The surface this nanobody covers is mostly helical, a patch of aromatic and aliphatic side chains mixed with charged ones, plus a short loop. It belongs to a MalT-like TPR region domain-containing protein from Thermogemmatispora. Every structure and outcome here comes from computation, and no affinity has been measured.

Target sequence: MKLNRAAVHHEGAKLLLTQAQRQGERKRLSEAYRELLQARSALGSDVGLWQMYLDVTEAKLFLAQGDVEQSAWLGVKAWGAAQEMGSVKVEPELRALYASLSRKAVTNASVQRLGLELGIC

Starting nanobody: QVQLQESGGGLEQAGDSLRLSCAASGLPSPLVAMGWFRQAPGKEREFVAYISWDGGSTYYTNSVKGRFTISRDNAKNTVYLQMNSLKPEDTAVYYCARLRGIEFSDSEEYYDYWGQGTQVTVSS

The predicted pose of the binder on its target:
Amino acid sequence: MKLNRAAVHHEGAKLLLTQAQRQGERKRLSEAYRELLQARSALGSDVGLWQMYLDVTEAKLFLAQGDVEQSAWLGVKAWGAAQEMGSVKVEPELRALYASLSRKAVTNASVQRLGLELGIC
Amino acid sequence: QVQLQESGGGLEQAGDSLRLSCAASGLPSPLVAMGWFRQAPGKEREFVAYISWDGGSTYYTNSVKGRFTISRDNAKNTVYLQMNSLKPEDTAVYYCARLRGIEFSDSEEYYDYWGQGTQVTVSS
Repeated sequence: MKLNRAAVHHEGAKLLLTQAQRQGERKRLSEAYRELLQARSALGSDVGLWQMYLDVTEAKLFLAQGDVEQSAWLGVKAWGAAQEMGSVKVEPELRALYASLSRKAVTNASVQRLGLELGIC
Repeated sequence: QVQLQESGGGLEQAGDSLRLSCAASGLPSPLVAMGWFRQAPGKEREFVAYISWDGGSTYYTNSVKGRFTISRDNAKNTVYLQMNSLKPEDTAVYYCARLRGIEFSDSEEYYDYWGQGTQVTVSS
């Protein structure tokens, strides 16, 4: 089963993201992206629950770079998947993501869509 | 203010080579995957090639595998398409585009910024 390998890479991506946010180093963001791609490759295309978790982490990586449009788009994608699965596990993280995104770009159409999907606005 | 500008198109003979460039400016994030698409007269735009943000992964549509090579120089924010062994069926306007997210896709709906295109014409 490929889940253990994917989980290791995903945890690595989250750690590198945290380090990049605390230290401000763009090179750690590149390493986090590499780990996230490894996690997706290890999963393949058919494990939707884990792809949802990876989408949330990717959204955070784009937010850390200041790419509000990419981040919001991934947030909507992850929430859509969560609703299809009947899962609320990522809702707290997506609400936190929205809070950060709305502070930066509340008028952005993708940010507004994320807020609407989450029932915030 | 995001701009993708293709260059390097022209008129070539079958069997010749040509290198296209795509210069990017104003991207909000430097960690972006890029793709090339093409549109022949009277046809829908089709995927040609993809390169990941770091150049470590590439994908090609079957009709160009072995003949075209996508590459990038991140210091110059530029992506290249080396087109060898050109055929008349390669005649098209070539577009570069930025992928939404980091996961490969050959569907144009997953690309959010597009260049204006550069014409490549291959005569037999």

Numbering runs sequentially along each chain, with no antibody scheme. At the outset, CDR1 lies against target R26, Y33, Q65 and D67, CDR2 meets Y33 and R34, and CDR3 stretches across R40, E58, F62, Q70 and W73. Edits are always to the binder, and each mutant is built on and compared with the current lead, initially the starting nanobody.

The first mutant combines P30→Q in CDR1 with R100→Y in CDR3. The proline rests against target R26, and the arginine against target W73. The result is a predicted loss, and the lead is unchanged. The model cannot place this mutant reliably, so its contacts are unknown. Glutamine loosens a backbone that proline restrains, and tyrosine removes a charge that can favor an aromatic ring; either might matter.

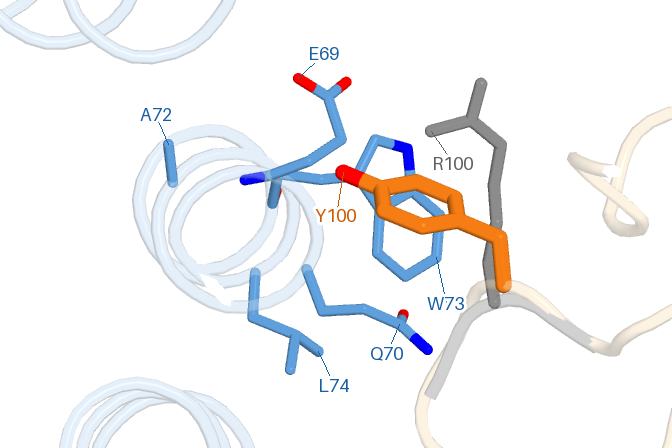
R100→Y overlaid on the lead's pose near target Q70 and W73, with the old side chain gray, the new one orange and target residues blue. Throughout, dashed lines are the polar contacts of just the one model drawn; the text counts only contacts that most of the models share.

P30→L and L31→F alter neighbors in CDR1, where P30 touches target R26 and L31 nestles among target L29, S30, Y33 and Q65. This mutant comes out ahead in the prediction and becomes the current lead. L30 only grazes Q65, while F31 keeps the partners leucine had. The ring may fill that site well, or removing proline may let the loop settle, but the contacts do not say which.

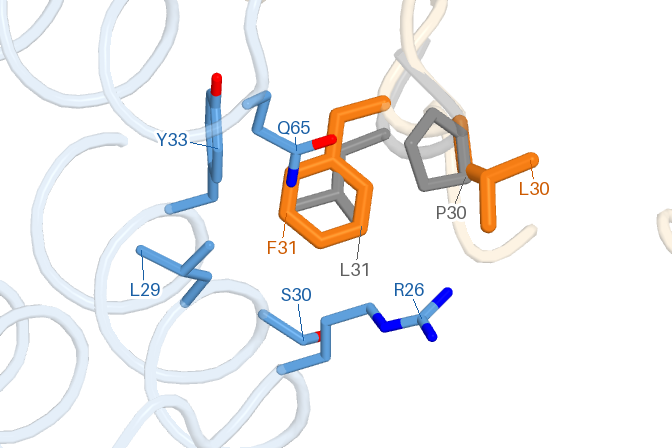
L31→F and P30→L with target R26, L29, S30, Y33 and Q65.

Next come L30→D, G56→R and E103→Q. L30 has only its light touch on target Q65, G56 in CDR2 has no steady partner, and E103 in CDR3 lies against target R40 and forms a salt bridge with it. Together the edits are expected to enhance affinity, and all are carried forward. D30 makes a salt bridge to target R26, R56 lies along target R34 despite their like charges, and Q103 stays against R40 without the ionic bond. Giving R26 an acidic partner is a plausible benefit, though no edit is tested alone.

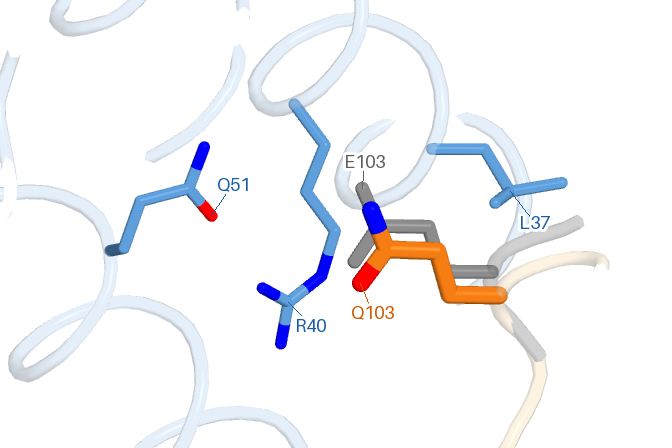
E103→Q with target L37, R40 and Q51.

G101→V and Y110→L both fall in CDR3. G101 hydrogen-bonds through its backbone to target Q70, and Y110 leans on target W73. A large predicted loss follows. V101 and L110 both touch W73, but the Q70 bonds from binder positions 99 and 101 vanish. Binder R98 also leaves Q70 and I102 leaves target F62, while R100 picks up a backbone bond to Q70. The loop appears to shift, perhaps because branched valine cannot sit as glycine does.

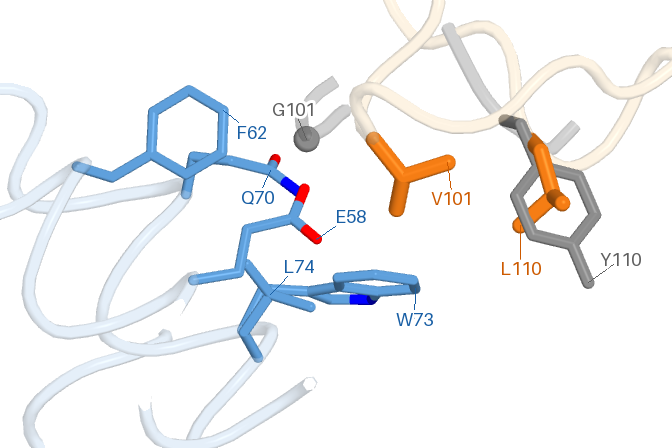
G101→V and Y110→L with target E58, F62, Q70, W73 and L74.

Another mutant reaches all three loops with D30→Q, W53→I and R100→M. In the current lead, D30 pairs with target R26, W53 covers target Y33, R34 and L37, and R100 lies on target W73. It comes out far behind in the prediction, with no dependable binding pose. Two charges and a broad aromatic face disappear at once, so the cost cannot be apportioned.

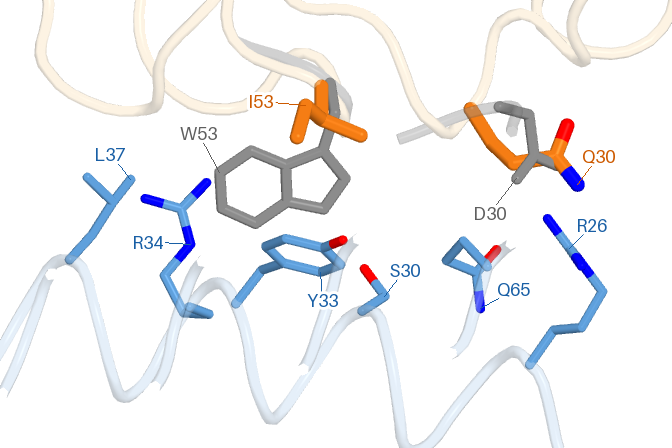
W53→I and D30→Q overlaid on the lead's pose, with target R26, Y33, R34 and L37.

D30→Y replaces the salt-bridge partner of target R26, and Y110→L replaces a ring that touches target W73. The pair is expected to reduce affinity sharply, and the model finds no convincing arrangement. Y110→L has now appeared in two heavy losses, which casts suspicion on it, although each time it has company.

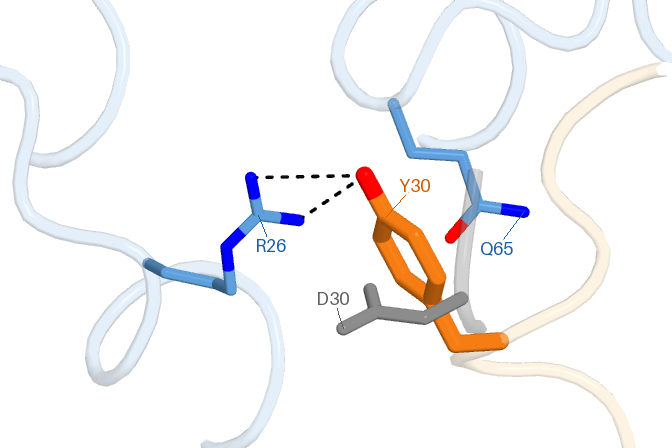
D30→Y with target R26 and Q65.

D30→Y is also tried with F31→P and R98→P. Besides the link from D30 to target R26, this involves F31's seat among target L29, S30, Y33 and Q65, and R98, which forms a salt bridge with target D67 and touches Q70. The predicted loss is large, and the pose is uncertain. Neither salt bridge can survive these edits, and the prolines may also distort their loops.

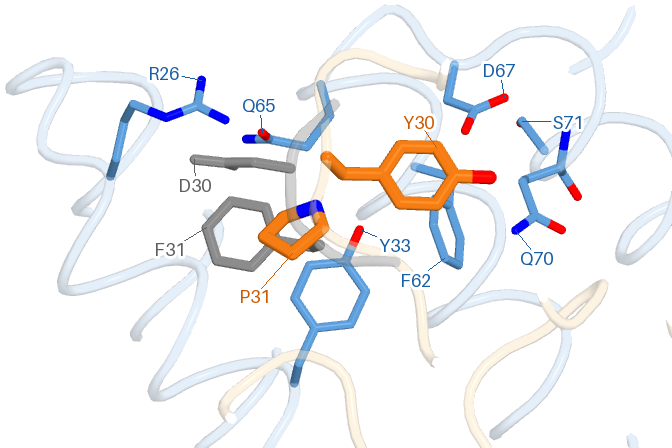
D30→Y and F31→P overlaid on the lead's pose, with target R26, Y33, F62 and Q65.

With R98→G and Q103→M, the edited residues are the arginine that meets target D67 and Q70 and the glutamine beside target R40. In the prediction this mutant falls far behind, without a trustworthy placement. Glycine offers D67 no countercharge, and methionine is a poor hydrogen-bond partner for arginine, so both are plausible causes.

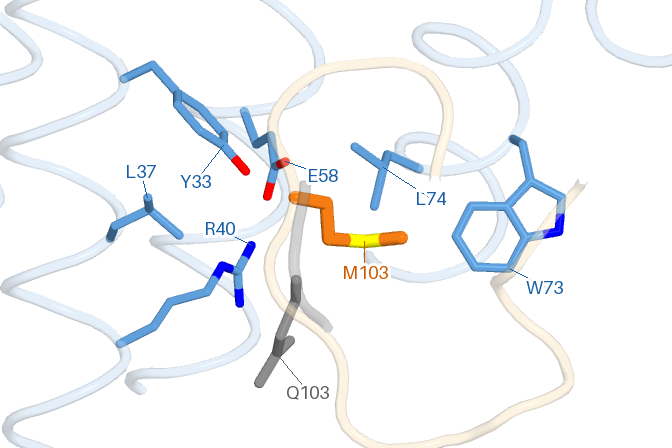
Q103→M with target Y33, L37, R40 and E58.

F31→Y, Y110→F and Y113→F each add or remove a hydroxyl. F31 sits among target L29, S30, Y33 and Q65, Y110 touches target W73, and Y113 in the current lead hydrogen-bonds to target E69. These small changes bring a large predicted loss and leave the pose unresolved. F113 cannot make the E69 bond, and a hydroxyl may be hard to accommodate at position 31. Conservative edits are not necessarily harmless.

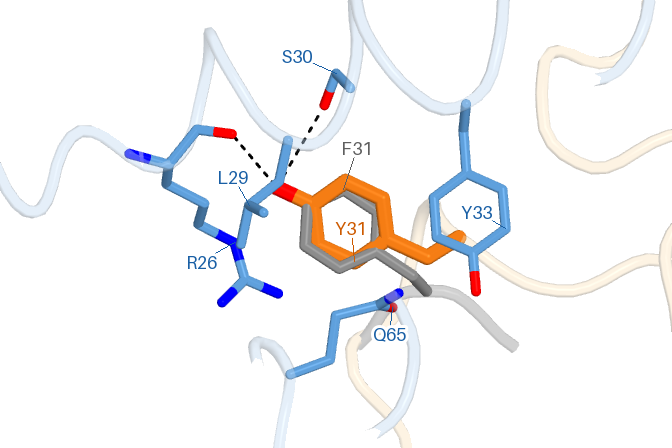
F31→Y with target R26, L29, S30, Y33 and Q65.

F31→L restores the original residue at the site around target Y33, while L99→R changes a residue that bonds to target Q70 through its backbone. The outcome is a predicted gain, making this the current lead. L31 keeps the ring's partners, reaches target R26 and adds a backbone hydrogen bond to target Q65. Binder D30 gains a backbone bond to Q65 too, and W53 now touches target S30 and bonds to its backbone. R99 retains the Q70 bond. The smaller leucine may let CDR1 sit closer, though R99 could contribute. The earlier gain with F31 therefore need not have come from the ring.

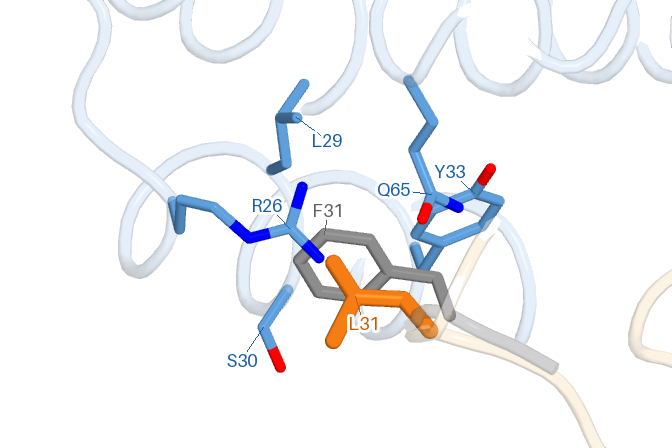
F31→L with target R26, L29, S30, Y33 and Q65.

W53→D and R98→E introduce two acids. W53 now hydrogen-bonds to target S30 and spreads over Y33, R34 and L37, while R98 pairs with target D67 and touches Q70. Affinity is expected to drop steeply, and no reliable complex emerges. Aspartate cannot cover tryptophan's surface, and glutamate at 98 would probably repel D67.

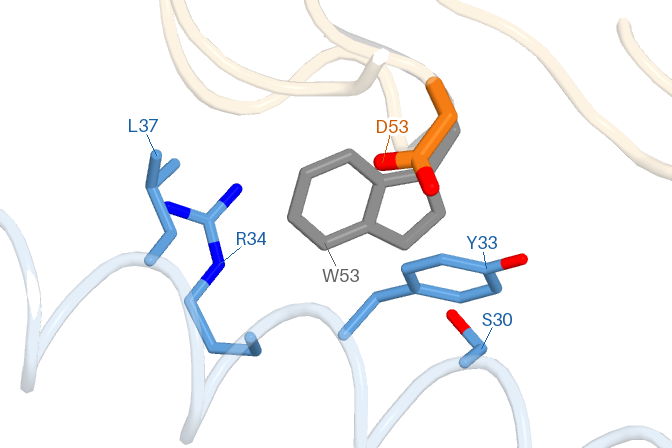
W53→D overlaid on the lead's pose, with target S30, Y33, R34 and L37.

S52→E changes a CDR2 serine that just brushes target R34, and Y110→V changes the tyrosine on target W73. The mutant ends up far behind in the prediction. E52 does form a salt bridge with R34, but binder S57 loses its hydrogen bond to that arginine, W53 loses its packing and backbone bond at target S30, and V110 has no steady contact. The new ion pair apparently cannot make up for what is lost around it and at W73.

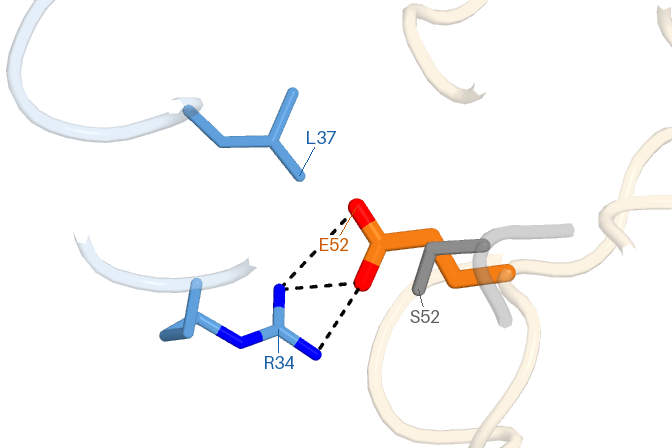
S52→E with target R34 and L37.

G101→L, Q103→E and D112→N are all CDR3 edits. G101 bonds through its backbone to target Q70, Q103 now hydrogen-bonds to target R40, and D112 sits near the like-charged target E69. The prediction is a heavy loss, with no credible pose. On paper, E103 could regain a salt bridge and N112 would ease a repulsion. Suspicion thus falls on leucine, since valine at 101 also accompanied a loss, but this remains an inference.

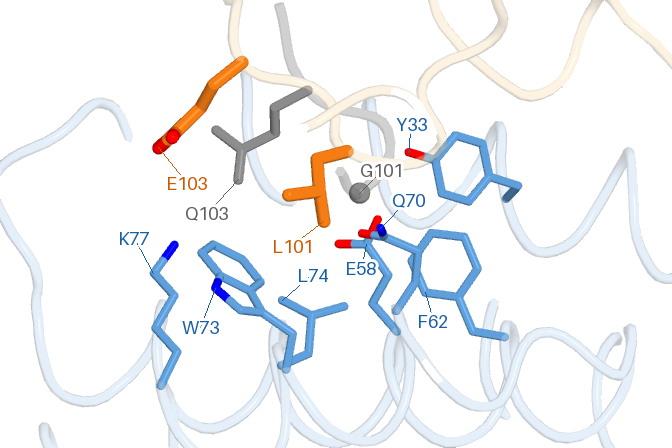
G101→L and Q103→E with target Y33, E58, F62, Q70 and W73.

In the mutant carrying D30→M, R100→N and I102→V, the original D30 bonds to target R26 and Q65, and R100 lies on target W73. I102 fits against target Y33, E58 and F62, with a backbone bond to E58. A large reduction in affinity is expected, and the model cannot settle on a placement. Lost charges and a shorter hydrophobic side chain could each contribute.

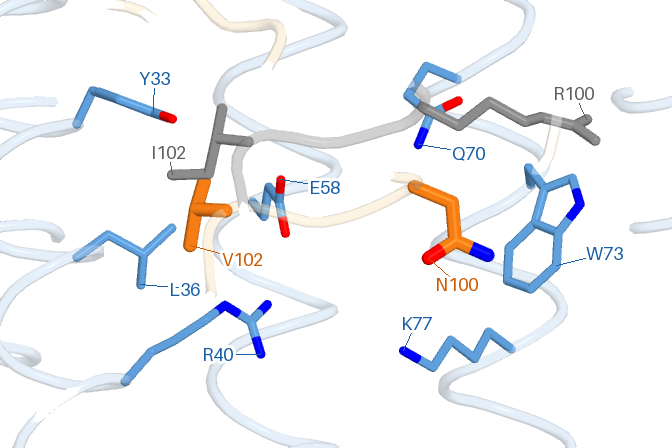
I102→V and R100→N with target Y33, E58, Q70 and W73.

I102→F enlarges the residue lodged against target Y33, E58 and F62, and Q103→N shortens the one bonded to target R40. This pair comes out far behind in the prediction, and its contacts cannot be read with confidence. Phenylalanine may crowd the site, and asparagine may fall short of R40.

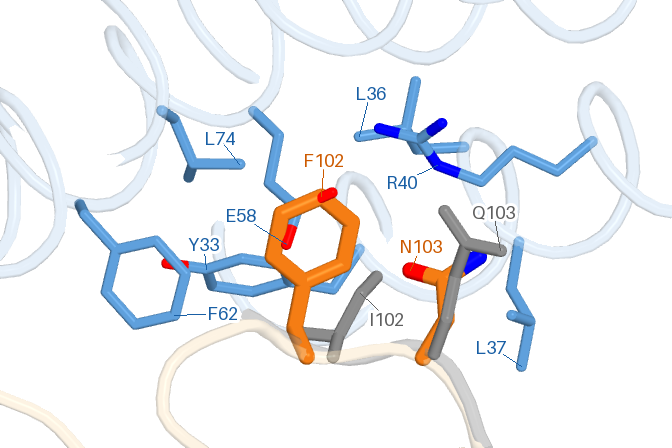
I102→F and Q103→N overlaid on the lead's pose, with target Y33, R40, E58 and F62.

The best design overall is the lead produced by F31→L and L99→R. It differs from the start by P30→D, G56→R, L99→R and E103→Q, comes out far ahead of it in the prediction, and has a confidently modelled interface.

Final nanobody: QVQLQESGGGLEQAGDSLRLSCAASGLPSDLVAMGWFRQAPGKEREFVAYISWDGRSTYYTNSVKGRFTISRDNAKNTVYLQMNSLKPEDTAVYYCARRRGIQFSDSEEYYDYWGQGTQVTVSS

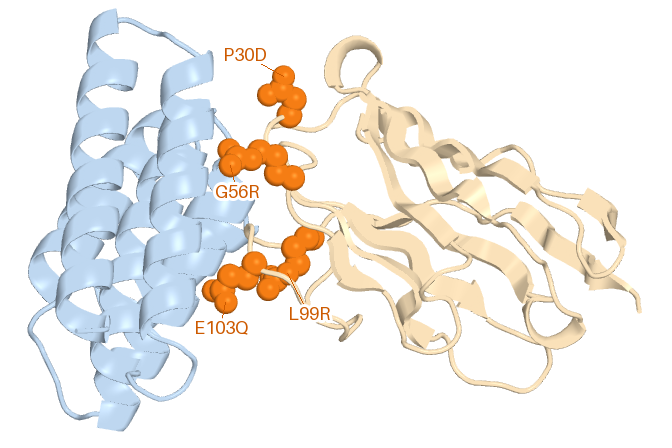
The final complex, with the target pale blue, the binder pale orange and side chains that differ from the start as orange spheres.

For this target, the predictions favor a hydrophobic center around its Y33, supplied by binder L31, the broad ring of W53 and the branched chain of I102. Around that center they favor complementary polar partners: an acid at binder 30 for target R26, D54 and S57 for R34, a positive R98 for D67, Q103 for R40 and the hydroxyl of Y113 for E69. Binder R100 and Y110 cover target W73. Backbone bonds complete the fit, from binder 30 and 31 to target Q65, from 99 and 101 to Q70, and from 102 to E58.

The predictions argue against adding bulk at G101, shrinking W53 or Y110, resizing I102, removing the charge of R98, or gaining a salt bridge at the expense of neighboring contacts. Because every mutant carries several edits, these preferences rest on combinations, and none is established for a single position.